# Tuning a minibinder against an IraD/Gp25-like protein

The target is a bacterial IraD/Gp25-like domain-containing protein.

Target sequence: MERKLSGGDYLPGSQGGVQSLDGAQALLQRVLFRLTARRGQFPFLPEMGSRLYQLCRDGKPSARSALARQYTVQALESEENLTVTDVQWTQLEGSRGHLQVYLEWQGEPLSVSLDITG

Starting binder sequence: SNYLPIQKEMIVEAIGKRLVRKNPNLKGEVDAIMEKLKQGKLREAAIDIHKLAGSSGVYTKRLVEQIYETLLLN

The two are predicted to dock like this:
């Protein structure tokens, strides 16, 4: 059964990669930030965040599925022991998109869903 | 900018990785700063950050100042 996490508490003193019930919640919070932050918004960290917001604005429908996967993988490449197994993008009104991401972290399947605004 | 604590930690960790990539001799100092941040010891981490900036070249100093601004001025 795939474990789905939405929201979670920050776990003070957590040492990343630890096999605790709260470890996946900390990972989920990091994943949400990497996907929602706009790549380029940090001049000192040009690789932090994702380009997903660009899909909301640039209407190239035939490429959206492949780009959503590419941008998601790119945004999460710095997370250790994390594999993106599937990505699904649904275009919404108002320059928004719904993103469903399936992950494997330390052998455990996880998923996250979120809306992206362009 | 107003960041959640975990977001501040992510930003500082990313800057630290860039510093260590540029100068691997800084790994020990960066690791100690990150440990203090995880423990909530912001003042002690700020002292270490300031010391590191004072002993570094312009590029490293700029990155360290961004850590300071992210954690202590935002």
């Amino acid at each position: 059964m795939e474990r789905k996490l939405s929201g979670g508490d920050y776990l003070p003193g957590s040492q990343g990669g630890v096999q605790s019930l709260d470890g996946a919640q900390a990972l989920l919070q990091r994943v949400l930030f990497r996907l929602t932050a706009r790549r380029g918004q940090f001049p000192f960290l040009p690789e932090m965040g994702s380009r997903l917001y660009q899909l909301c604005r640039d209407g190239k429908p035939s490429a959206r599925s492949a780009l959503a996967r590419q941008y998601t993988v790119q945004a999460l490449e710095s997370e250790e022991n994390l594999t993106v197994t599937d990505v699904q993008w649904t275009q919404l009104e108002g320059s928004r998109g719904h993103l469903q991401v399936y992950l494997e972290w330390q052998g455990e399947p996880l998923s996250v869903s979120l809306d992206i605004t362009g | 900018s107003n960041y959640l604590p975990i977001q501040k930690e992510m930003i500082v960790e990313a800057i630290g990785k860039r510093l260590v990539r540029k100068n691997p001799n800084l790994k020990g100092e960066v690791d100690a700063i990150m440990e203090k941040l995880k423990q909530g010891k912001l003042r002690e981490a700020a002292i270490d950050i300031h010391k590191l900036a004072g002993s570094s070249g312009v590029y490293t100093k700029r990155l360290v100042e961004q850590i300071y601004e992210t954690l202590l001025l935002n």

All structures and binding effects here are computed predictions, and none has been measured in the lab.

## Trial 1: Glu44Asp

Glu44Asp shortens an acidic side chain in the binder's third helix, where Glu44 has no consistent contact with the target. What this does to predicted binding is leave it about as it is. Asp44 also stays off the interface and keeps the same charge, so the target likely sees little difference. The starting sequence remains the best design so far.

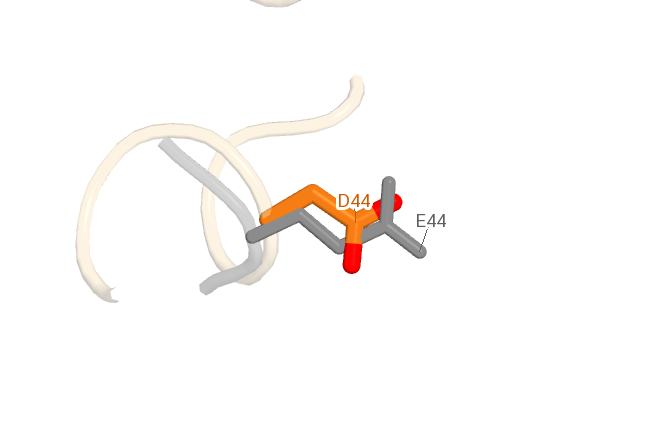
Glu44Asp, with the old side chain in gray and the new one in orange; target residues, blue in these close-ups, are too distant to appear. Each close-up shows one of several predicted models, with close polar atoms joined by dashes; the text follows the consensus of the predictions, so the two can differ.

## Trial 2: Gly54Ala

Gly54Ala adds a methyl group at another helix 3 position that does not engage the target. Probably, this leaves the binder holding the target more tightly, going by the prediction. Ala54 gains no lasting contact, so the interface does not explain the result. Alanine favors a helix more than glycine does and may steady the binder's fold. The substitution is carried forward.

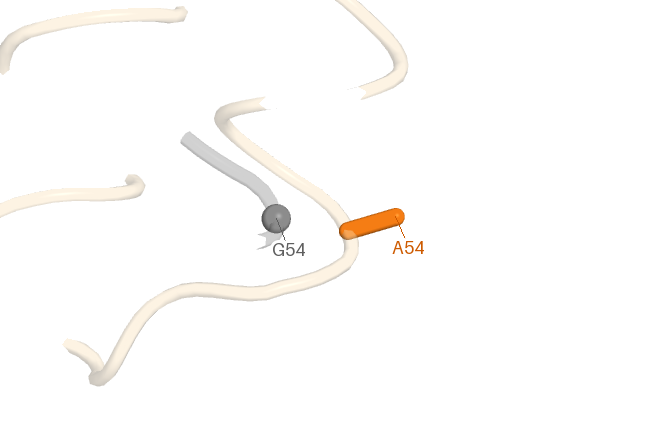
Gly54Ala, with no target residue near enough to draw.

## Trial 3: Tyr59Glu

Tyr59Glu replaces an aromatic residue with an acidic one in a binder loop, where Tyr59 has no regular partner on the target. With Tyr59Glu, the modeled binder appears to bind more tightly. Glu59 finds no partner either, so any benefit is presumably indirect, perhaps through a better solvated loop or the change in net charge. It joins Ala54 in the best design so far.

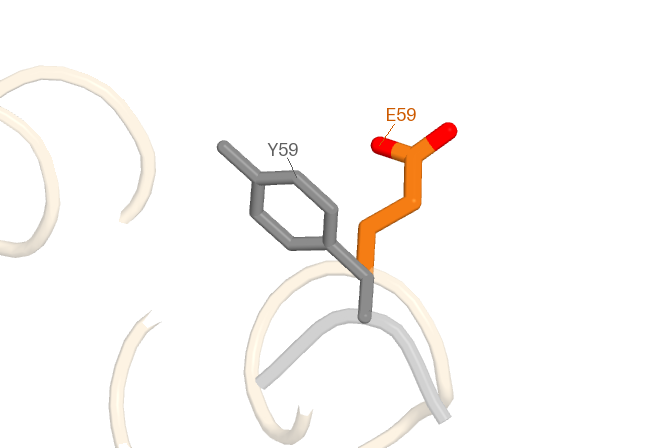
Tyr59Glu, with the target out of range of the close-up.

## Trial 4: Ile15Met

Ile15Met changes a residue in binder helix 1 that rests against the target's Phe44 and Leu45. What it does to predicted binding is weaken it. Met15 reaches the same residues, so the contacts alone give no explanation. Branched isoleucine may fit this hydrophobic loop more snugly than methionine, whose flexible chain costs more to hold still. Ile15 stays.

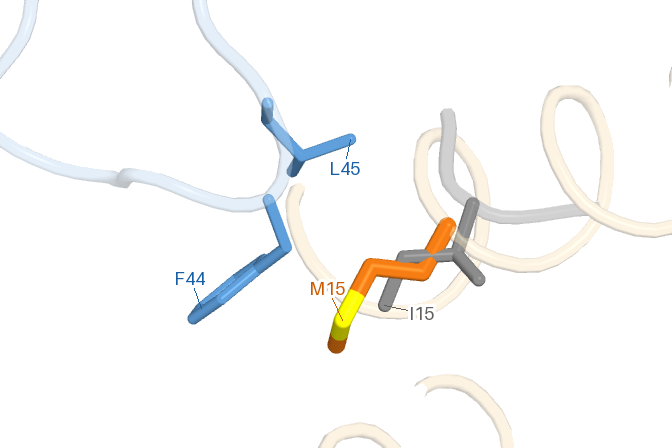
Ile15Met beside target residues Phe44 and Leu45.

## Trial 5: Ile6Val

Ile6Val trims a carbon from a helix 1 residue that lies against Ala26, Gln29 and Arg30 of the target. Probably, it leaves the binder with a looser grip, as modeled. Val6 touches Gln29 but no longer reaches Ala26 or Arg30, which suggests that valine has too little bulk for this spot. The substitution is dropped.

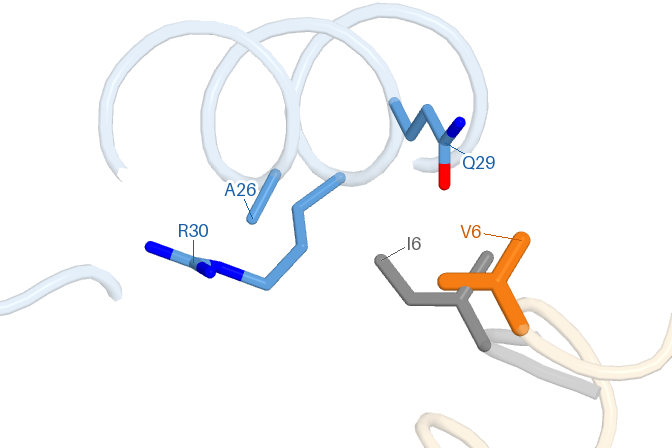
Ile6Val with the target's Ala26, Gln29 and Arg30.

## Trial 6: Arg18Asp and Leu63Met

This trial combines Arg18Asp in helix 1 with Leu63Met in helix 4. Arg18 hydrogen bonds to the backbone of target Phe44 and leans on both that residue and Pro46, while Leu63 also touches Phe44. With the pair, the binder appears to bind far less tightly in the prediction.

The variant cannot be placed reliably on the target, so its contacts are unknown. Aspartate lacks arginine's reach and hydrogen bond donors, which makes it a plausible culprit, but its effect cannot be separated from that of Leu63Met. Neither is kept.

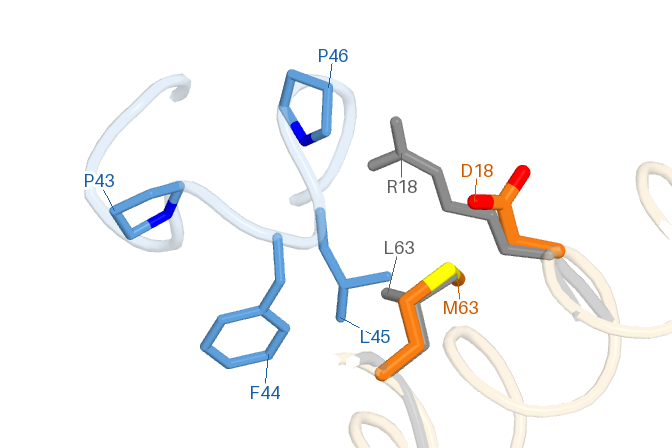
Arg18Asp and Leu63Met, overlaid on the earlier design's pose, with target Pro43, Phe44, Leu45 and Pro46.

## Trial 7: Tyr3Glu and Leu63Ile

Tyr3Glu alters a loop residue near the binder's N-terminus that touches target Phe42, and Leu63Ile reshapes a side chain that touches target Phe44. What they do to predicted binding is weaken it greatly. No trustworthy bound arrangement emerges. Glutamate would put a charge where a ring meets Phe42, and β-branched isoleucine may sit less comfortably in helix 4. Either could be responsible, and both are discarded.

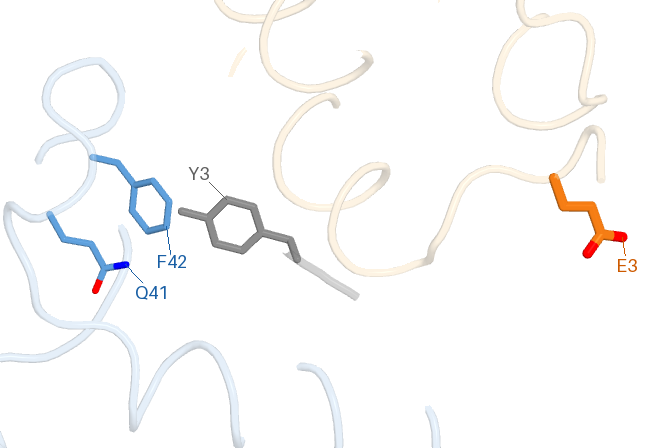
Tyr3Glu, overlaid on the earlier design's pose, near target Gln41 and Phe42.

## Trial 8: Ile6Tyr and Met10Val

Ile6Tyr and Met10Val fall on neighboring turns of helix 1. Ile6 meets the target's Ala26, Gln29 and Arg30, and Met10 lies across its Arg30, Phe33 and Arg34. Probably, the pair leaves the modeled binder binding less tightly.

The binder settles into a different position, with Tyr6 against Gln29 and Val10 against Arg30, Phe33 and Met48, having lost Arg34. Enlarging one side chain while shortening its neighbor may change how the helix lies, though neither can be blamed alone. The best design so far is unchanged.

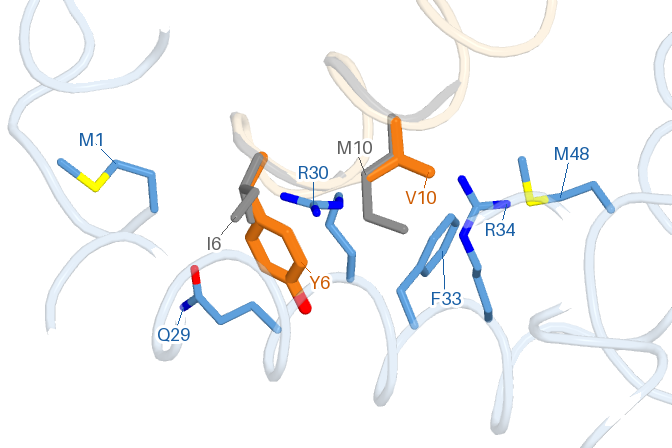
Ile6Tyr and Met10Val, with the old binder overlaid on the new pose, near target Gln29, Arg30, Phe33, Arg34 and Met48.

## Trial 9: Ile6Tyr and Arg43Tyr

Here Ile6Tyr comes with Arg43Tyr. Ile6 again starts against target Ala26, Gln29 and Arg30, whereas the binder's Arg43, in helix 3, has no persistent target contact. With these substitutions, the binder appears to bind far more tightly, as predicted from the modeled complex.

Tyr6 rests on Gln29 and hydrogen bonds to its backbone, while Tyr43 stays off the interface. Elsewhere, binder Tyr3 gains a hydrogen bond to target Gln41, and binder Leu63 and Gln66 now reach target Pro43. The larger ring at position 6 may seat the whole binder better, but this trial cannot divide the credit between the substitutions. Both are carried forward, alongside Ala54 and Glu59.

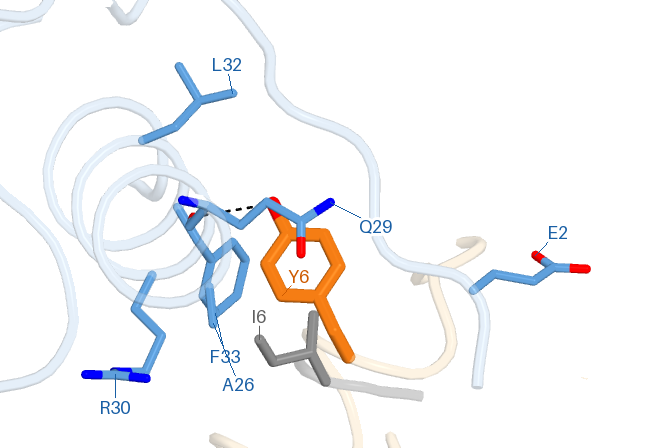
Ile6Tyr among target residues including Ala26, Gln29, Arg30, Leu32 and Phe33.

## Trial 10: Tyr6Ala

Tyr6Ala removes the side chain that lies on target Gln29 and hydrogen bonds to its backbone. What this does to computed binding is weaken it sharply. The variant has no dependable placement on the target. A methyl group probably cannot cover the surface that the ring does, which suggests that this design relies heavily on position 6. Tyr6 is retained.

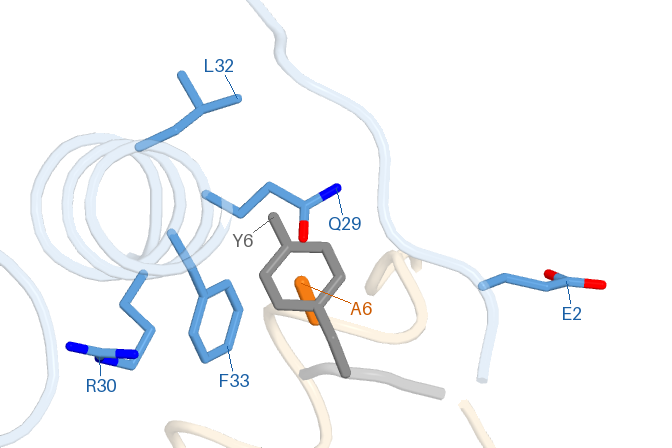
Tyr6Ala, overlaid on the earlier design's pose, near target Gln29, Arg30, Leu32 and Phe33.

## Trial 11: Tyr6Phe

Tyr6Phe takes only the hydroxyl from the tyrosine that touches and hydrogen bonds to target Gln29. Probably, it leaves the binder binding about as tightly, by the computed estimate. Phe6 still lies against Gln29, without the hydrogen bond. The ring therefore seems to supply most of what this position contributes. With no clear gain, the best design so far keeps Tyr6.

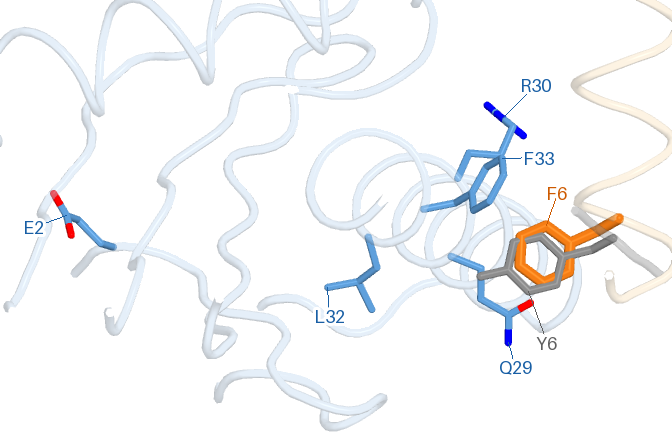
Tyr6Phe near the target's Gln29, Arg30, Leu32 and Phe33.

## Trial 12: Asn2Ser and Tyr6Met

Asn2Ser changes a binder loop residue with no stable target contact, and Tyr6Met swaps the ring on target Gln29 for a flexible chain. With both, the modeled binder appears to bind much less tightly.

Ser2 stays free and Met6 still touches Gln29, though without a hydrogen bond, and the binder moves on the target. Its Tyr3 loses the hydrogen bond to Gln41, its Arg18 stops leaning on Phe44, and its Leu63 leaves Pro43. Loss of the ring is the likelier cause, although Asn2Ser cannot be excluded. Neither is adopted.

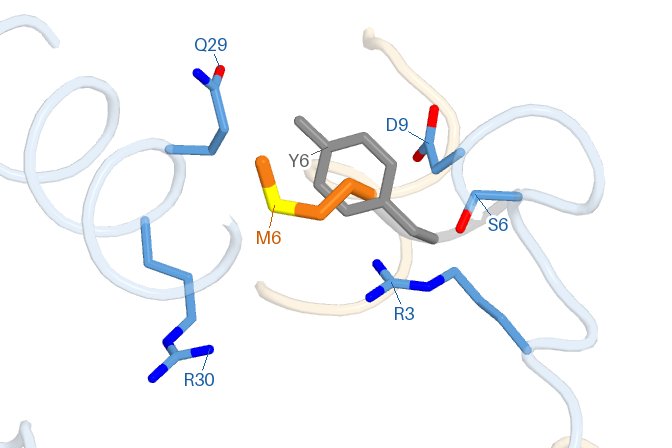
Tyr6Met, with the old binder overlaid on the new pose, near target Arg3, Ser6, Asp9, Gln29 and Arg30.

## Trial 13: Tyr6Leu

Tyr6Leu puts a branched aliphatic side chain in place of the tyrosine at target Gln29. What it does to predicted binding is weaken it substantially. Leu6 touches both Gln29 and Arg30, but packing is lost farther away, between binder Arg18 and target Phe44 and between binder Leu63 and Gln66 and target Pro43.

Since phenylalanine manages without the hydrogen bond, the likely problem is shape: a flat ring seems to position the binder in a way that leucine cannot. Tyr6 stays.

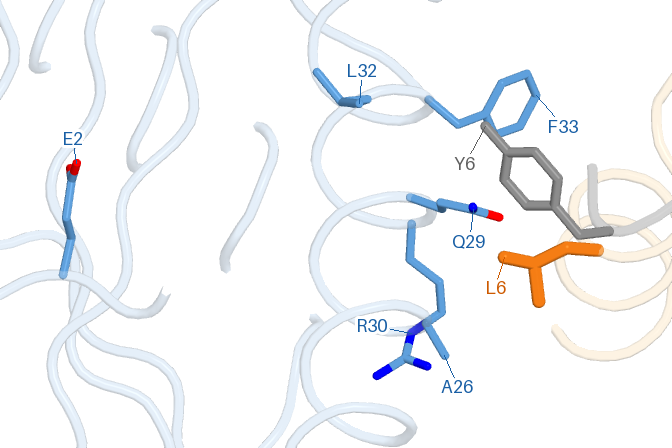
Tyr6Leu with target residues including Ala26, Gln29, Arg30 and Phe33.

## Trial 14: Tyr3Phe

Tyr3Phe removes the hydroxyl from binder Tyr3, which now nestles against target Phe33 and Phe42 and hydrogen bonds to Gln41. Probably, this leaves the binder far more weakly bound, according to the prediction.

Phe3 keeps no consistent hold on the target, the binder changes position, and its Tyr6 loses the hydrogen bond to Gln29. Unlike the hydroxyl at position 6, this one seems essential, perhaps because a ring on a mobile loop needs a polar anchor to stay in place. Tyr3 is kept.

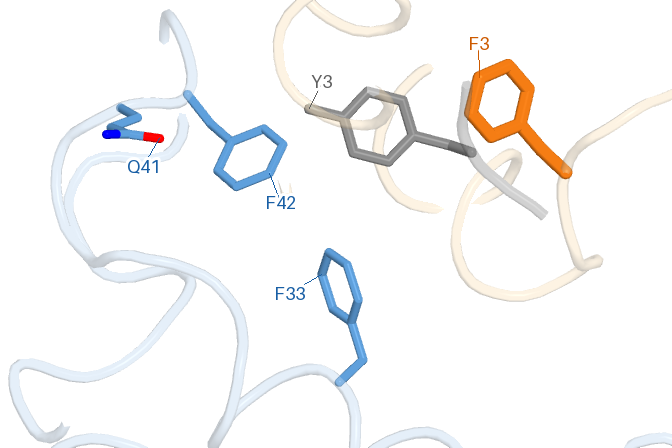
Tyr3Phe beside target Phe33, Gln41 and Phe42.

## Trial 15: Ala14Tyr

Ala14Tyr places a large ring where a helix 1 methyl group touches target Leu45. With Ala14Tyr, the binder appears to have far lower predicted affinity. Its position on the target is too uncertain for new contacts to be read. Alanine probably lets the helix approach Leu45 closely, leaving little room for tyrosine. The substitution is dropped.

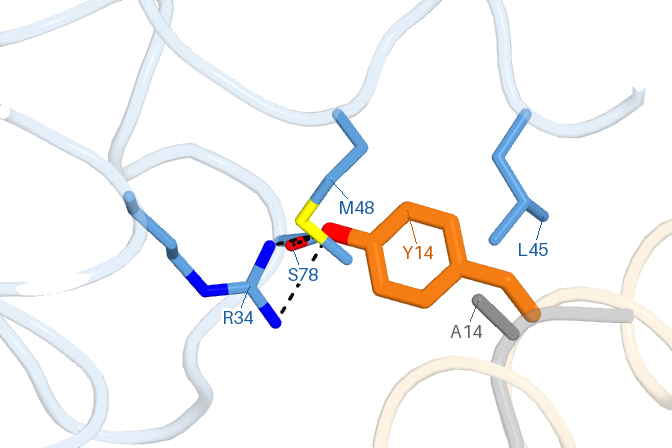
Ala14Tyr with the target's Arg34, Leu45, Met48 and Ser78.

## Trial 16: Ile15Leu and Leu42Phe

Ile15Leu moves the branch point of the side chain touching target Phe44 and Leu45. It comes with Leu42Phe in binder helix 3, where Leu42 does not engage the target. What the pair does to modeled binding is weaken it greatly.

Leu15 keeps Leu45 but loses Phe44, and the binder's new Phe42 stays off the interface. Binder Ile11 also lets go of Phe44, while Leu63 and Gln66 lose Pro43. The hold on this target loop seems to loosen, but either substitution could cause that. Neither is carried forward.

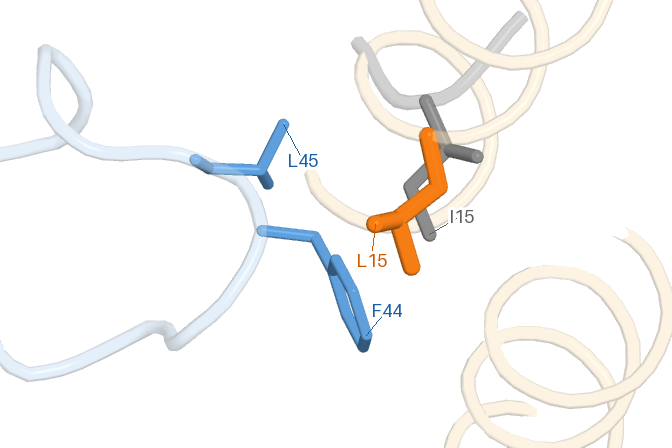
Ile15Leu next to target Phe44 and Leu45.

## Trial 17: Leu42Phe

This trial makes Leu42Phe alone, changing a binder residue with no lasting target contact. Probably, it leaves the binder binding much less tightly, as computed. No reliable bound structure results, and interface contacts do not explain why. The larger ring may disturb packing among the binder's own helices. Because this substitution is so damaging alone, the previous trial says little about Ile15Leu. Leu42 stays.

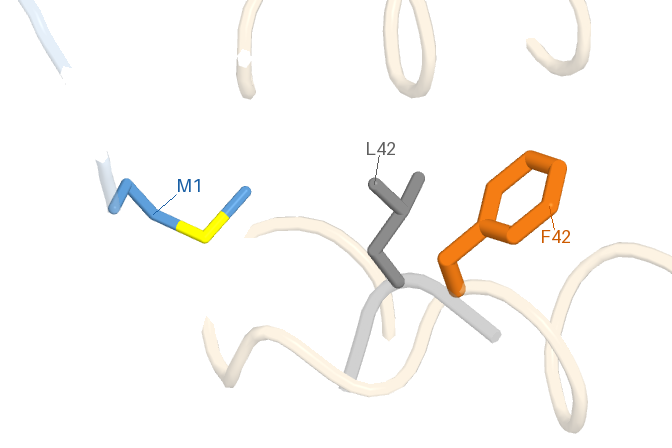
Leu42Phe, overlaid on the earlier design's pose, with target Met1.

## Trial 18: Met10Tyr

Met10Tyr introduces a ring where the binder's methionine stretches across target Arg30, Phe33 and Arg34. With Met10Tyr, the binder appears to bind far more weakly in the prediction. The modeled complex is too uncertain to assign contacts. Methionine can bend to fit between Phe33 and the arginine side chains, whereas a broad, rigid tyrosine probably cannot. Met10 is retained.

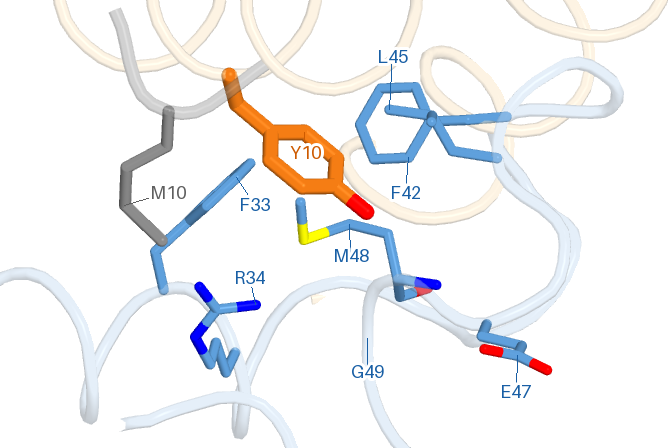
Met10Tyr, overlaid on the earlier design's pose, near target residues including Phe33, Arg34, Phe42, Leu45 and Met48.

## Trial 19: Met10Glu

Met10Glu puts a negative charge at the same site, in place of the methionine touching target Arg30, Phe33 and Arg34. What it does to predicted binding is weaken it severely. The binder again lacks a well-defined placement. Although the arginines could in principle offer salt bridges, the surface here is probably made of their nonpolar stems and the Phe33 ring, a costly place to bury a carboxylate. The substitution is not kept.

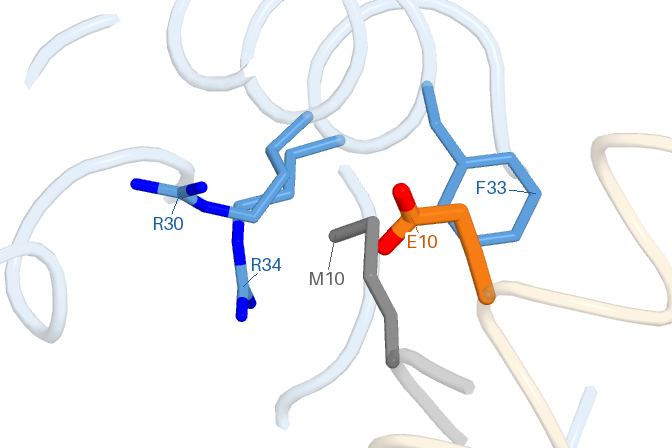
Met10Glu with target Arg30, Phe33 and Arg34.

## The final design and what this target wants

The best design overall comes from trial 9 and carries Ile6Tyr, Arg43Tyr, Gly54Ala and Tyr59Glu. It is predicted to bind far more tightly than the starting design, and its interface is modeled with confidence.

Final binder sequence: SNYLPYQKEMIVEAIGKRLVRKNPNLKGEVDAIMEKLKQGKLYEAAIDIHKLAASSGVETKRLVEQIYETLLLN

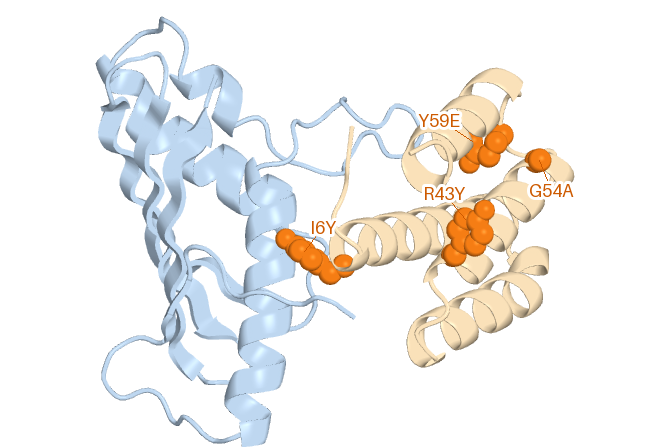
The final complex, with the target in pale blue, the binder in pale orange and the side chains that differ from the start as orange spheres.

The predictions favor a binder that covers both the target's helical patch of Gln29, Arg30, Phe33 and Arg34 and its largely hydrophobic loop from Gln41 to Leu45. On the helical side, binder position 6 does best with an aromatic ring, either tyrosine or phenylalanine. Gln7 lies against Phe33, and position 10 suits the flexible, nonpolar methionine. Binder Tyr3 bridges the two regions and appears to need its hydroxyl for Gln41.

At the target loop, the favored arrangement has hydrophobic Ile11 and Ile15, a small Ala14 beside Leu45, and a long hydrogen bond donor, Arg18, reaching the backbone of Phe44. From binder helix 4, Leu63, Gln66, Ile67 and Thr70 close around that same phenylalanine. The roles of Gln7, Ile11, Gln66, Ile67 and Thr70 rest on modeled contacts alone, and Arg18 and Leu63 are only changed in paired substitutions.

The predictions argue against small or aliphatic residues at binder position 6, phenylalanine at 3, tyrosine or glutamate at 10, a bulky ring at 14 and methionine at 15. Away from the interface, they favor alanine at 54, glutamate at 59 and leucine over phenylalanine at 42, possibly because these support the fold that presents the binding surface.